The target is inorganic pyrophosphatase from Methanosarcina acetivorans.

Target sequence: MLDMTERQVESVLIEIPKGSRNKYEYDKEKKVIKFDRMLFSSMVYPCDYGFFPDTLALDGDPLDALVLTWEPTFPGCVIDVHPVALLDMKDDKGRDEKILCVPETDPLWNYIETLEQVPPHLLKEIVHFFETYKNLEGKHVIVIGWEGLDAAVDMLREAKSRYLEKNK

Starting minibinder sequence: MPALEELLRQLRVAFLAAFMALFRFGPGSPEFRRAHRRVARIYRRFMRHLKRLFRSGAVSRAEAQQYMRRHRRILAEQYAEAQARQ

This is the structural model for those sequences.
């Protein structure tokens, strides 16, 4: 509402909805969501997963987002969010940070401003998923932990700046 | 502001109903979907009135922020209440 300037509102393009065992990804060249593969395990994504379109992470891809929803959205959905935390993790290719967000327009979620306000069981469920979902692919993910709002905002700002520099 | 106070009272009731439905029937249930839509309608009215009052100068920026904090506090309270009633 009031920009009241207390939090940063962003748009996320959803690739993989909560509950999906299918991995989808955005194809930048074709500008469509493509089916990648089904997860090897019988696990499903614990929340909506996507990216911030106007950002560039250090690995050359847009910065990843995790969006808490009660019901899943759908691949290709754009949802307005605000960040609340940073998931610090790494895989076989290095750092793989993700910004935890809540929907800006869902009053049952938008009260959450910071990491400390997120129900702890959701944080544990997310960590468990990322630590284990690639095990049957023979890949190891190390989750370092959660960092608070300031770290999330800083990373998002850096990714936006990097995007702007690349596209001058 | 009488209209905003009434909408906050309505939000309190609607939040509780939504969380009760969530815990009892799940997020995909028609019960939760109906309760969630009701919360969204009341919230939109609350936000519309708050924005109007702020733009007209009837509430200050600090007062508007206080209303936003109150709605968030009410929501957290109703979540805890619904959880306790499980």

Nothing here is measured: every structure and every outcome is a computed prediction.

Q: Round 1 gives the starting binder lysine in place of His36, tyrosine in place of His49 and glutamine in place of Met68. Should I expect a boost in binding?

A: No, expect no change. Neither the start nor this variant, altered in helices 2 and 3, can be placed reliably on the target, so there are no contacts to compare. The start remains the running best.

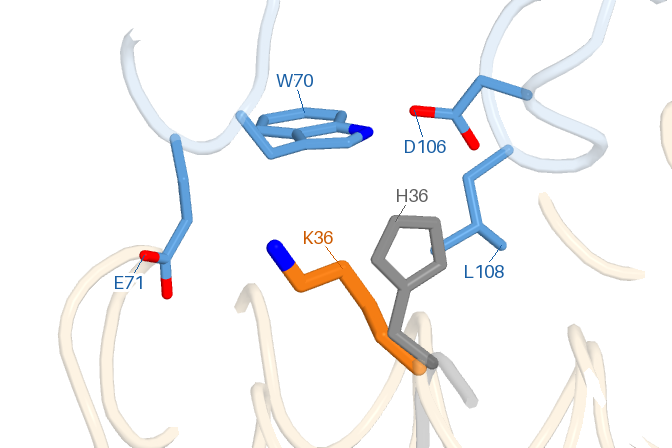
Lysine (orange) in place of the binder's His36 (gray), with target residues Trp70, Glu71, Asp106 and Leu108 (blue). The close-ups each come from a single predicted structure, whose polar contacts are dashed; the text counts only contacts that most of the models share.

Q: In round 2, with methionine in place of the binder's Val39 and valine in place of its Ala64, does predicted binding go down?

A: No, it stays equally poor. The substitutions add hydrophobic bulk to helices 2 and 3, but where the binder sits is still uncertain, and neither is kept.

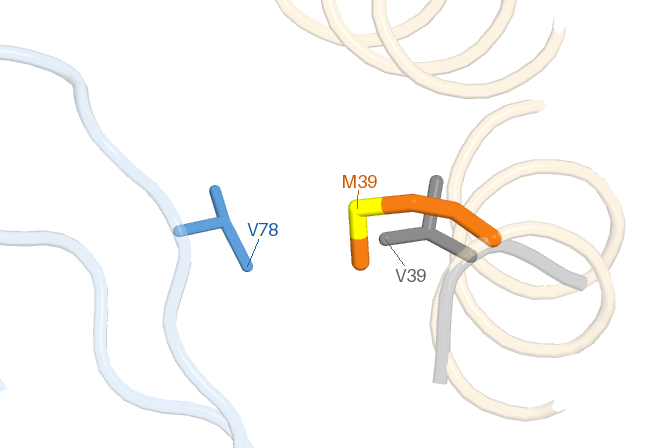
Methionine in place of Val39, with the target's Val78 and the old binder laid onto the new pose.

Q: Round 3 puts glutamate in place of the binder's Arg33. Is the effect on predicted affinity positive, negative or null?

A: Null. Reversing this charge on helix 2 leaves the binder without a dependable interface, so the start is still the running best.

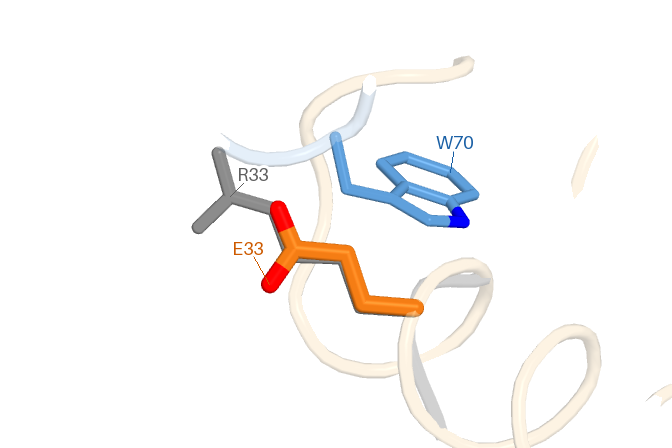
Glutamate in place of Arg33, with the target's Trp70 and the old binder overlaid on the new pose.

Q: Should I expect lysine in place of the binder's Arg61, in round 4, to boost binding?

A: Yes, a large boost is predicted. The binder now takes up a defined position, with Lys61 on helix 3 lying against the target's Asp3. A positive side chain suits an acidic neighbour, but arginine is positive too, so this contact does not explain the size of the gain. Lys61 is carried forward.

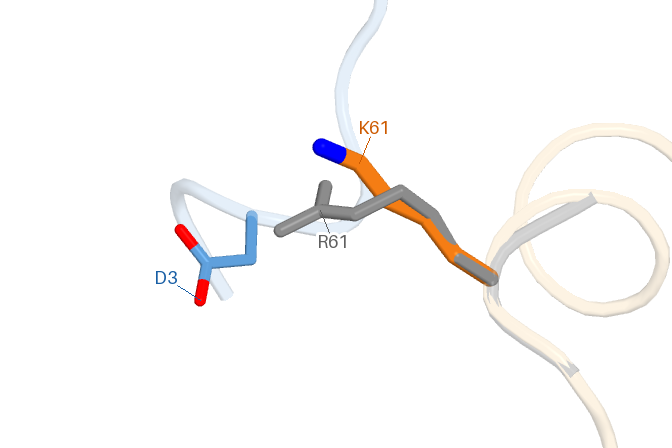
Lysine in place of Arg61, with the target's Asp3 and the old binder superimposed on the new pose.

Q: Round 5 gives the running best glutamine in place of Met68. Does modelled binding fall?

A: Yes, steeply. Met68, on helix 3, only grazes the target's Met4, yet with glutamine there the binder no longer has a reliable placement. So faint a contact hardly accounts for the loss. The substitution is dropped.

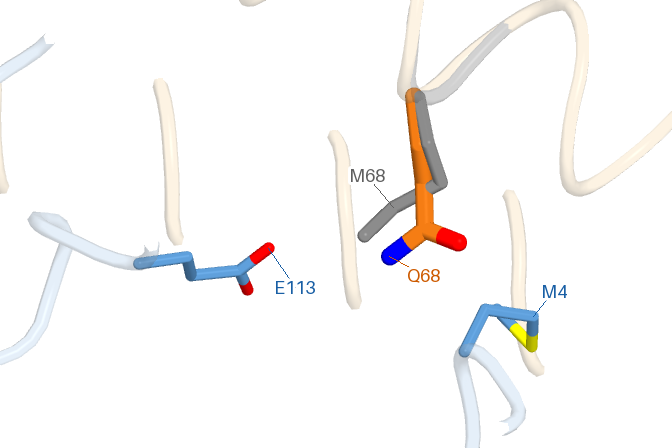
Glutamine in place of Met68, with the target's Met4 and Glu113 and the old binder laid onto the new pose.

Q: In round 6 the binder takes tryptophan in place of Tyr43, methionine in place of Leu50 and tryptophan in place of Ala64. Is the computed effect on affinity positive, negative or null?

A: Negative. On helix 2, Trp43 still rests on the target's Pro107, but it lacks tyrosine's hydroxyl and loses the hydrogen bond to the target's Asn110. Met50 gives up the contact that leucine has with the target's Met4, while Trp64 on helix 3 touches Met4 as alanine does.

Elsewhere the binder's Lys61 reaches Met4, but its Lys51, Gln65 and Leu75 lose contact with the target's Met4, Glu6 and Leu108, respectively. Any of the three substitutions could be responsible, and none is kept.

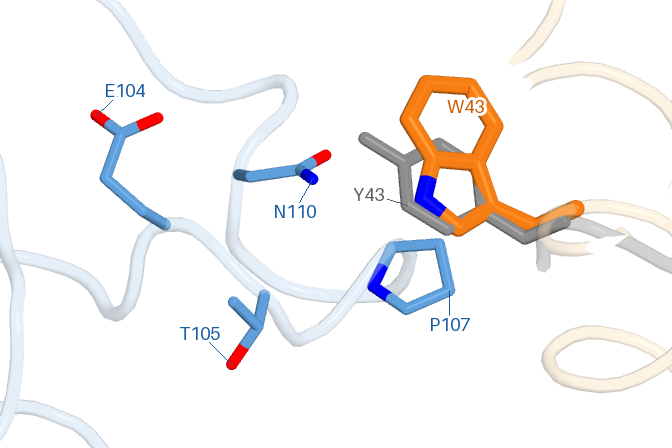
Tryptophan in place of Tyr43, with the target's Glu104, Thr105, Pro107 and Asn110.

Q: Round 7 gives the binder methionine in place of Ala40, glutamine in place of Met68 and glutamine in place of His71. Should I expect stronger binding?

A: Yes, expect a large gain. On helix 2, Ala40 only brushes the target's Pro107, whereas the longer Met40 lies against its Asp106. On helix 3 the contacts stay faint: Gln68 skims the target's Met4 and Thr5, and position 71 shifts from the target's Asn110 to Pro107. The binder's Phe15, Arg33 and His36 gain contacts with the target's Pro107, Glu71 and Asp106, respectively, though its Ala18, Phe19 and Gln65 lose some packing.

A closer fit around the target's Asp106 and Pro107 is a plausible cause, but no substitution can be credited alone. All three are carried forward, including Gln68, whose cost in round 5 apparently depends on its surroundings or is outweighed here.

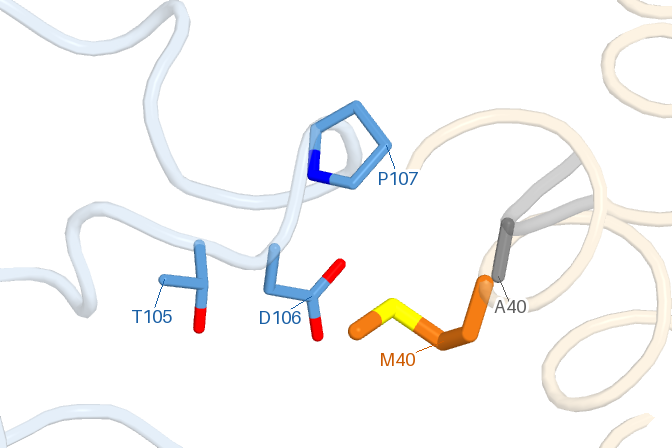
Methionine in place of Ala40, with the target's Thr105, Asp106 and Pro107.

Q: With isoleucine in place of the binder's Phe15 in round 8, does predicted binding go down?

A: Yes, a long way. Phe15, on helix 1, spans the target's Pro107 and Leu108, while isoleucine reaches only Leu108. Among other shifts, the binder's Val39 loses contact with Pro107 and its Met40 gains it. A broad aromatic ring probably covers this hydrophobic loop better than a smaller, branched side chain. Phe15 stays.

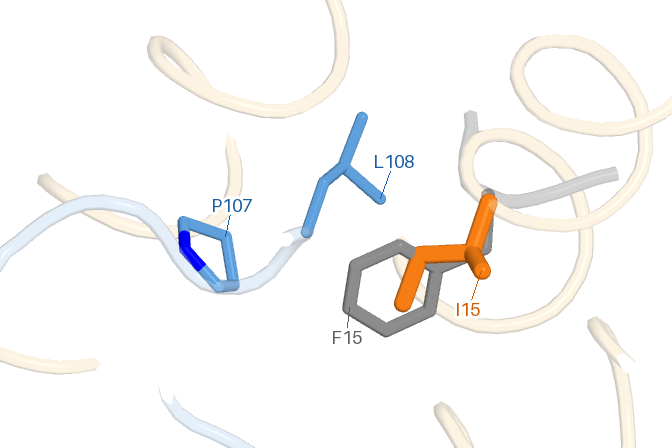
Isoleucine in place of Phe15, with the target's Pro107 and Leu108.

Q: Round 9 puts histidine in place of Met40, valine in place of Leu50 and methionine in place of Leu75 in the binder. Is the effect on modelled affinity positive, negative or null?

A: Strongly negative. His40 loses methionine's packing against the target's Asp106 and only grazes its Thr105 and Pro107. Val50 still meets the target's Met4, and Met75 on helix 3 keeps leucine's target partners, Pro107, Leu108 and Tyr111. Although some contacts form elsewhere, the binder's His36 also leaves Asp106, and its Phe15 leaves Leu108. This points to position 40, though the round does not isolate it. The running best is unchanged.

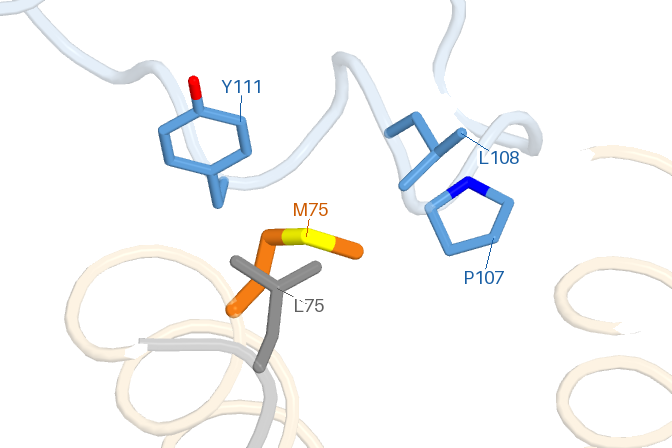
Methionine in place of Leu75, with the target's Pro107, Leu108 and Tyr111.

Q: Round 10 combines isoleucine in place of the binder's Phe15 with alanine in place of its Val39. Should I expect a boost in binding?

A: No, expect a large decline. Val39, on helix 2, sits against the target's Pro107 and Leu108, whereas alanine scarcely reaches Pro107. Ile15 touches both target residues this time, so merely touching them seems insufficient. Since isoleucine alone does badly in round 8, the missing ring may be explanation enough. The pair is set aside.

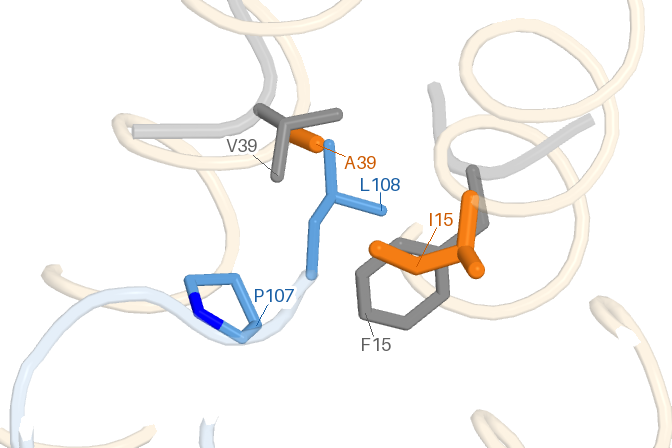
Isoleucine in place of Phe15 and alanine in place of Val39, with the target's Pro107 and Leu108.

Q: In round 11, with alanine in place of the binder's Val39 and alanine in place of its Leu75, does predicted binding drop?

A: No, it goes up instead. Both old side chains press on the target's Pro107 and Leu108. Ala39 makes no lasting contact, and Ala75 retains only the target's Tyr111. Meanwhile the binder's Ala18, Phe19 and Met40 gain packing against the target's Leu108, Tyr111 and Pro107, respectively, although a few other contacts lapse, including a hydrogen bond from its Gln65 to the target's Met4 backbone.

Smaller side chains may let their neighbours settle onto the loop, but the two effects cannot be separated. Both alanines join the running best.

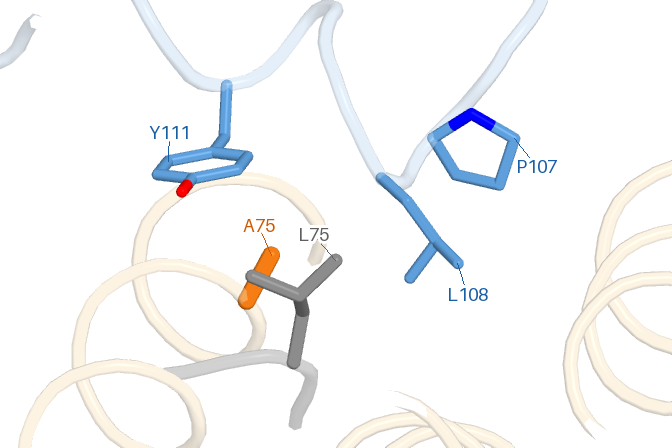
Alanine in place of Leu75, with the target's Pro107, Leu108 and Tyr111.

Q: Round 12 puts leucine in place of the binder's Lys51. Is the predicted effect on affinity positive, negative or null?

A: Essentially null. Either side chain at this helix 2 position lies against the target's Met4, which suggests that lysine's hydrocarbon stretch already supplies what leucine offers. Lys51 stays.

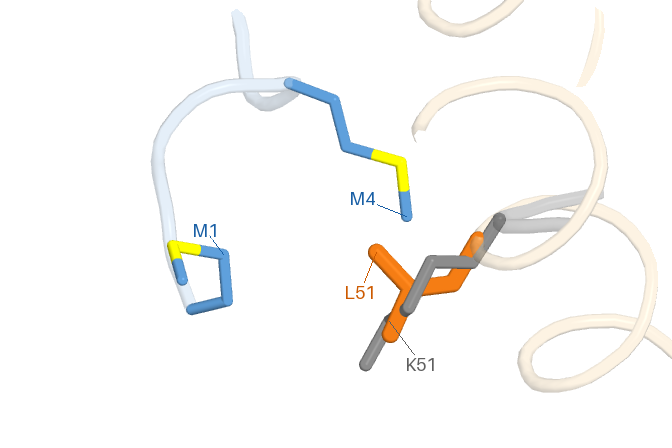
Leucine in place of Lys51, with the target's Met1 and Met4.

Q: Round 13 gives the binder leucine in place of Ala3, arginine in place of Gln65 and arginine in place of Tyr79. Should I expect tighter binding?

A: No, expect about the same. Position 3, on helix 1, has no persistent target contact either way. On helix 3, Arg65 repeats glutamine's packing against the target's Thr5 and Glu6 and its hydrogen bond to the Thr5 backbone. Arg79 trades tyrosine's contact with the target's Pro119 for packing and a hydrogen bond with its Tyr111, seemingly an even exchange. None is kept.

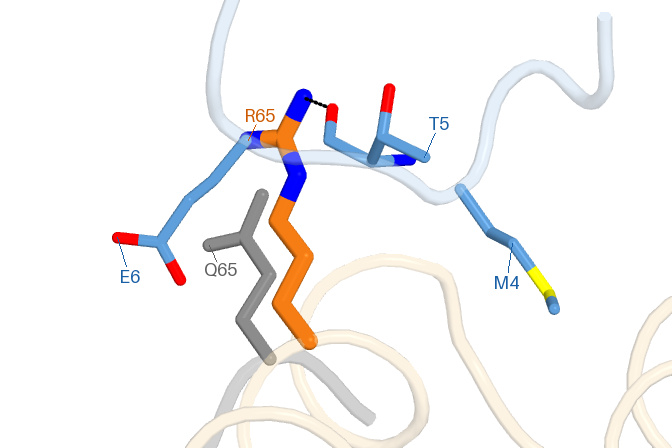
Arginine in place of Gln65, with the target's Met4, Thr5 and Glu6.

Q: With valine in place of the binder's Tyr43 in round 14, does computed binding go down?

A: Yes, it does. Valine keeps the contact with the target's Pro107 but cannot hydrogen bond to its Asn110. The binder's His36, Met40 and Leu50 also lose packing against the target's Trp70, Asp106 and Met4, respectively, while new contacts form at the target's Met1. Tryptophan loses the same bond in round 6, so tyrosine's hydroxyl probably matters. Tyr43 stays.

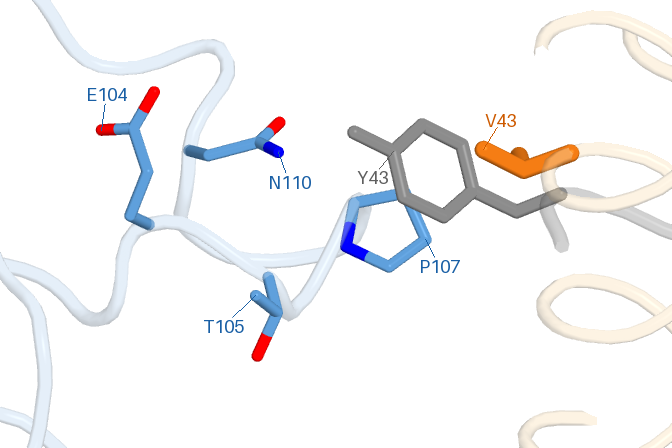
Valine in place of Tyr43, with the target's Glu104, Thr105, Pro107 and Asn110.

The best design overall comes from round 11. It differs from the start by Ala39, Met40, Lys61, Gln68, Gln71 and Ala75, ranks far above it, and has a confidently predicted interface.

Final sequence: MPALEELLRQLRVAFLAAFMALFRFGPGSPEFRRAHRRAMRIYRRFMRHLKRLFRSGAVSKAEAQQYQRRQRRIAAEQYAEAQARQ

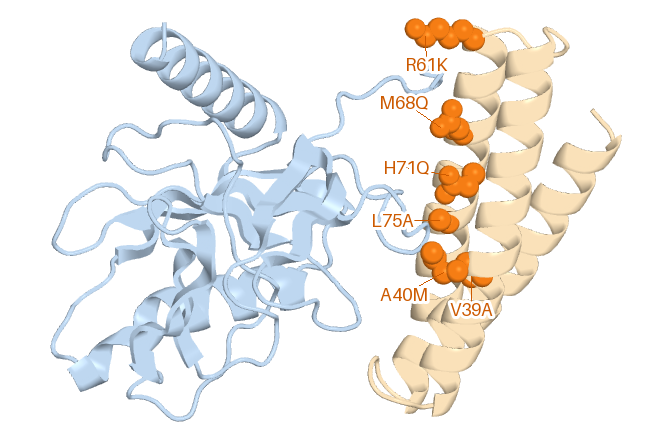
The final complex, with the target pale blue, the binder pale orange and the side chains that differ from the start as orange spheres.

The predictions favor a binder that covers the target's loop from Asp106 to Tyr111. The best-supported choices are an aromatic ring at binder position 15, over the target's Pro107 and Leu108, and tyrosine at 43, which meets Pro107 and hydrogen bonds to the target's Asn110. A long, flexible methionine at 40 and small residues at 39 and 75 are favored too, though only as parts of combined substitutions.

A second patch holds the target's N-terminal loop: the binder's Leu50, Lys51, Phe54 and Ala64 offer nonpolar surface to the target's Met4, while its Gln65 and Gln68 hydrogen bond to the loop's backbone. In the final model, the binder's Leu22, Phe32 and His36 also surround the target's Trp70, and its Arg33, Arg69 and Arg72 form salt bridges with the target's Glu71, Glu6 and Glu113, though the worth of these contacts is not isolated.

The predictions tolerate leucine at binder position 51 and, in combination, arginines at 65 and 79. They argue against isoleucine at 15, against giving up the tyrosine at 43 and, less certainly, against histidine at 40.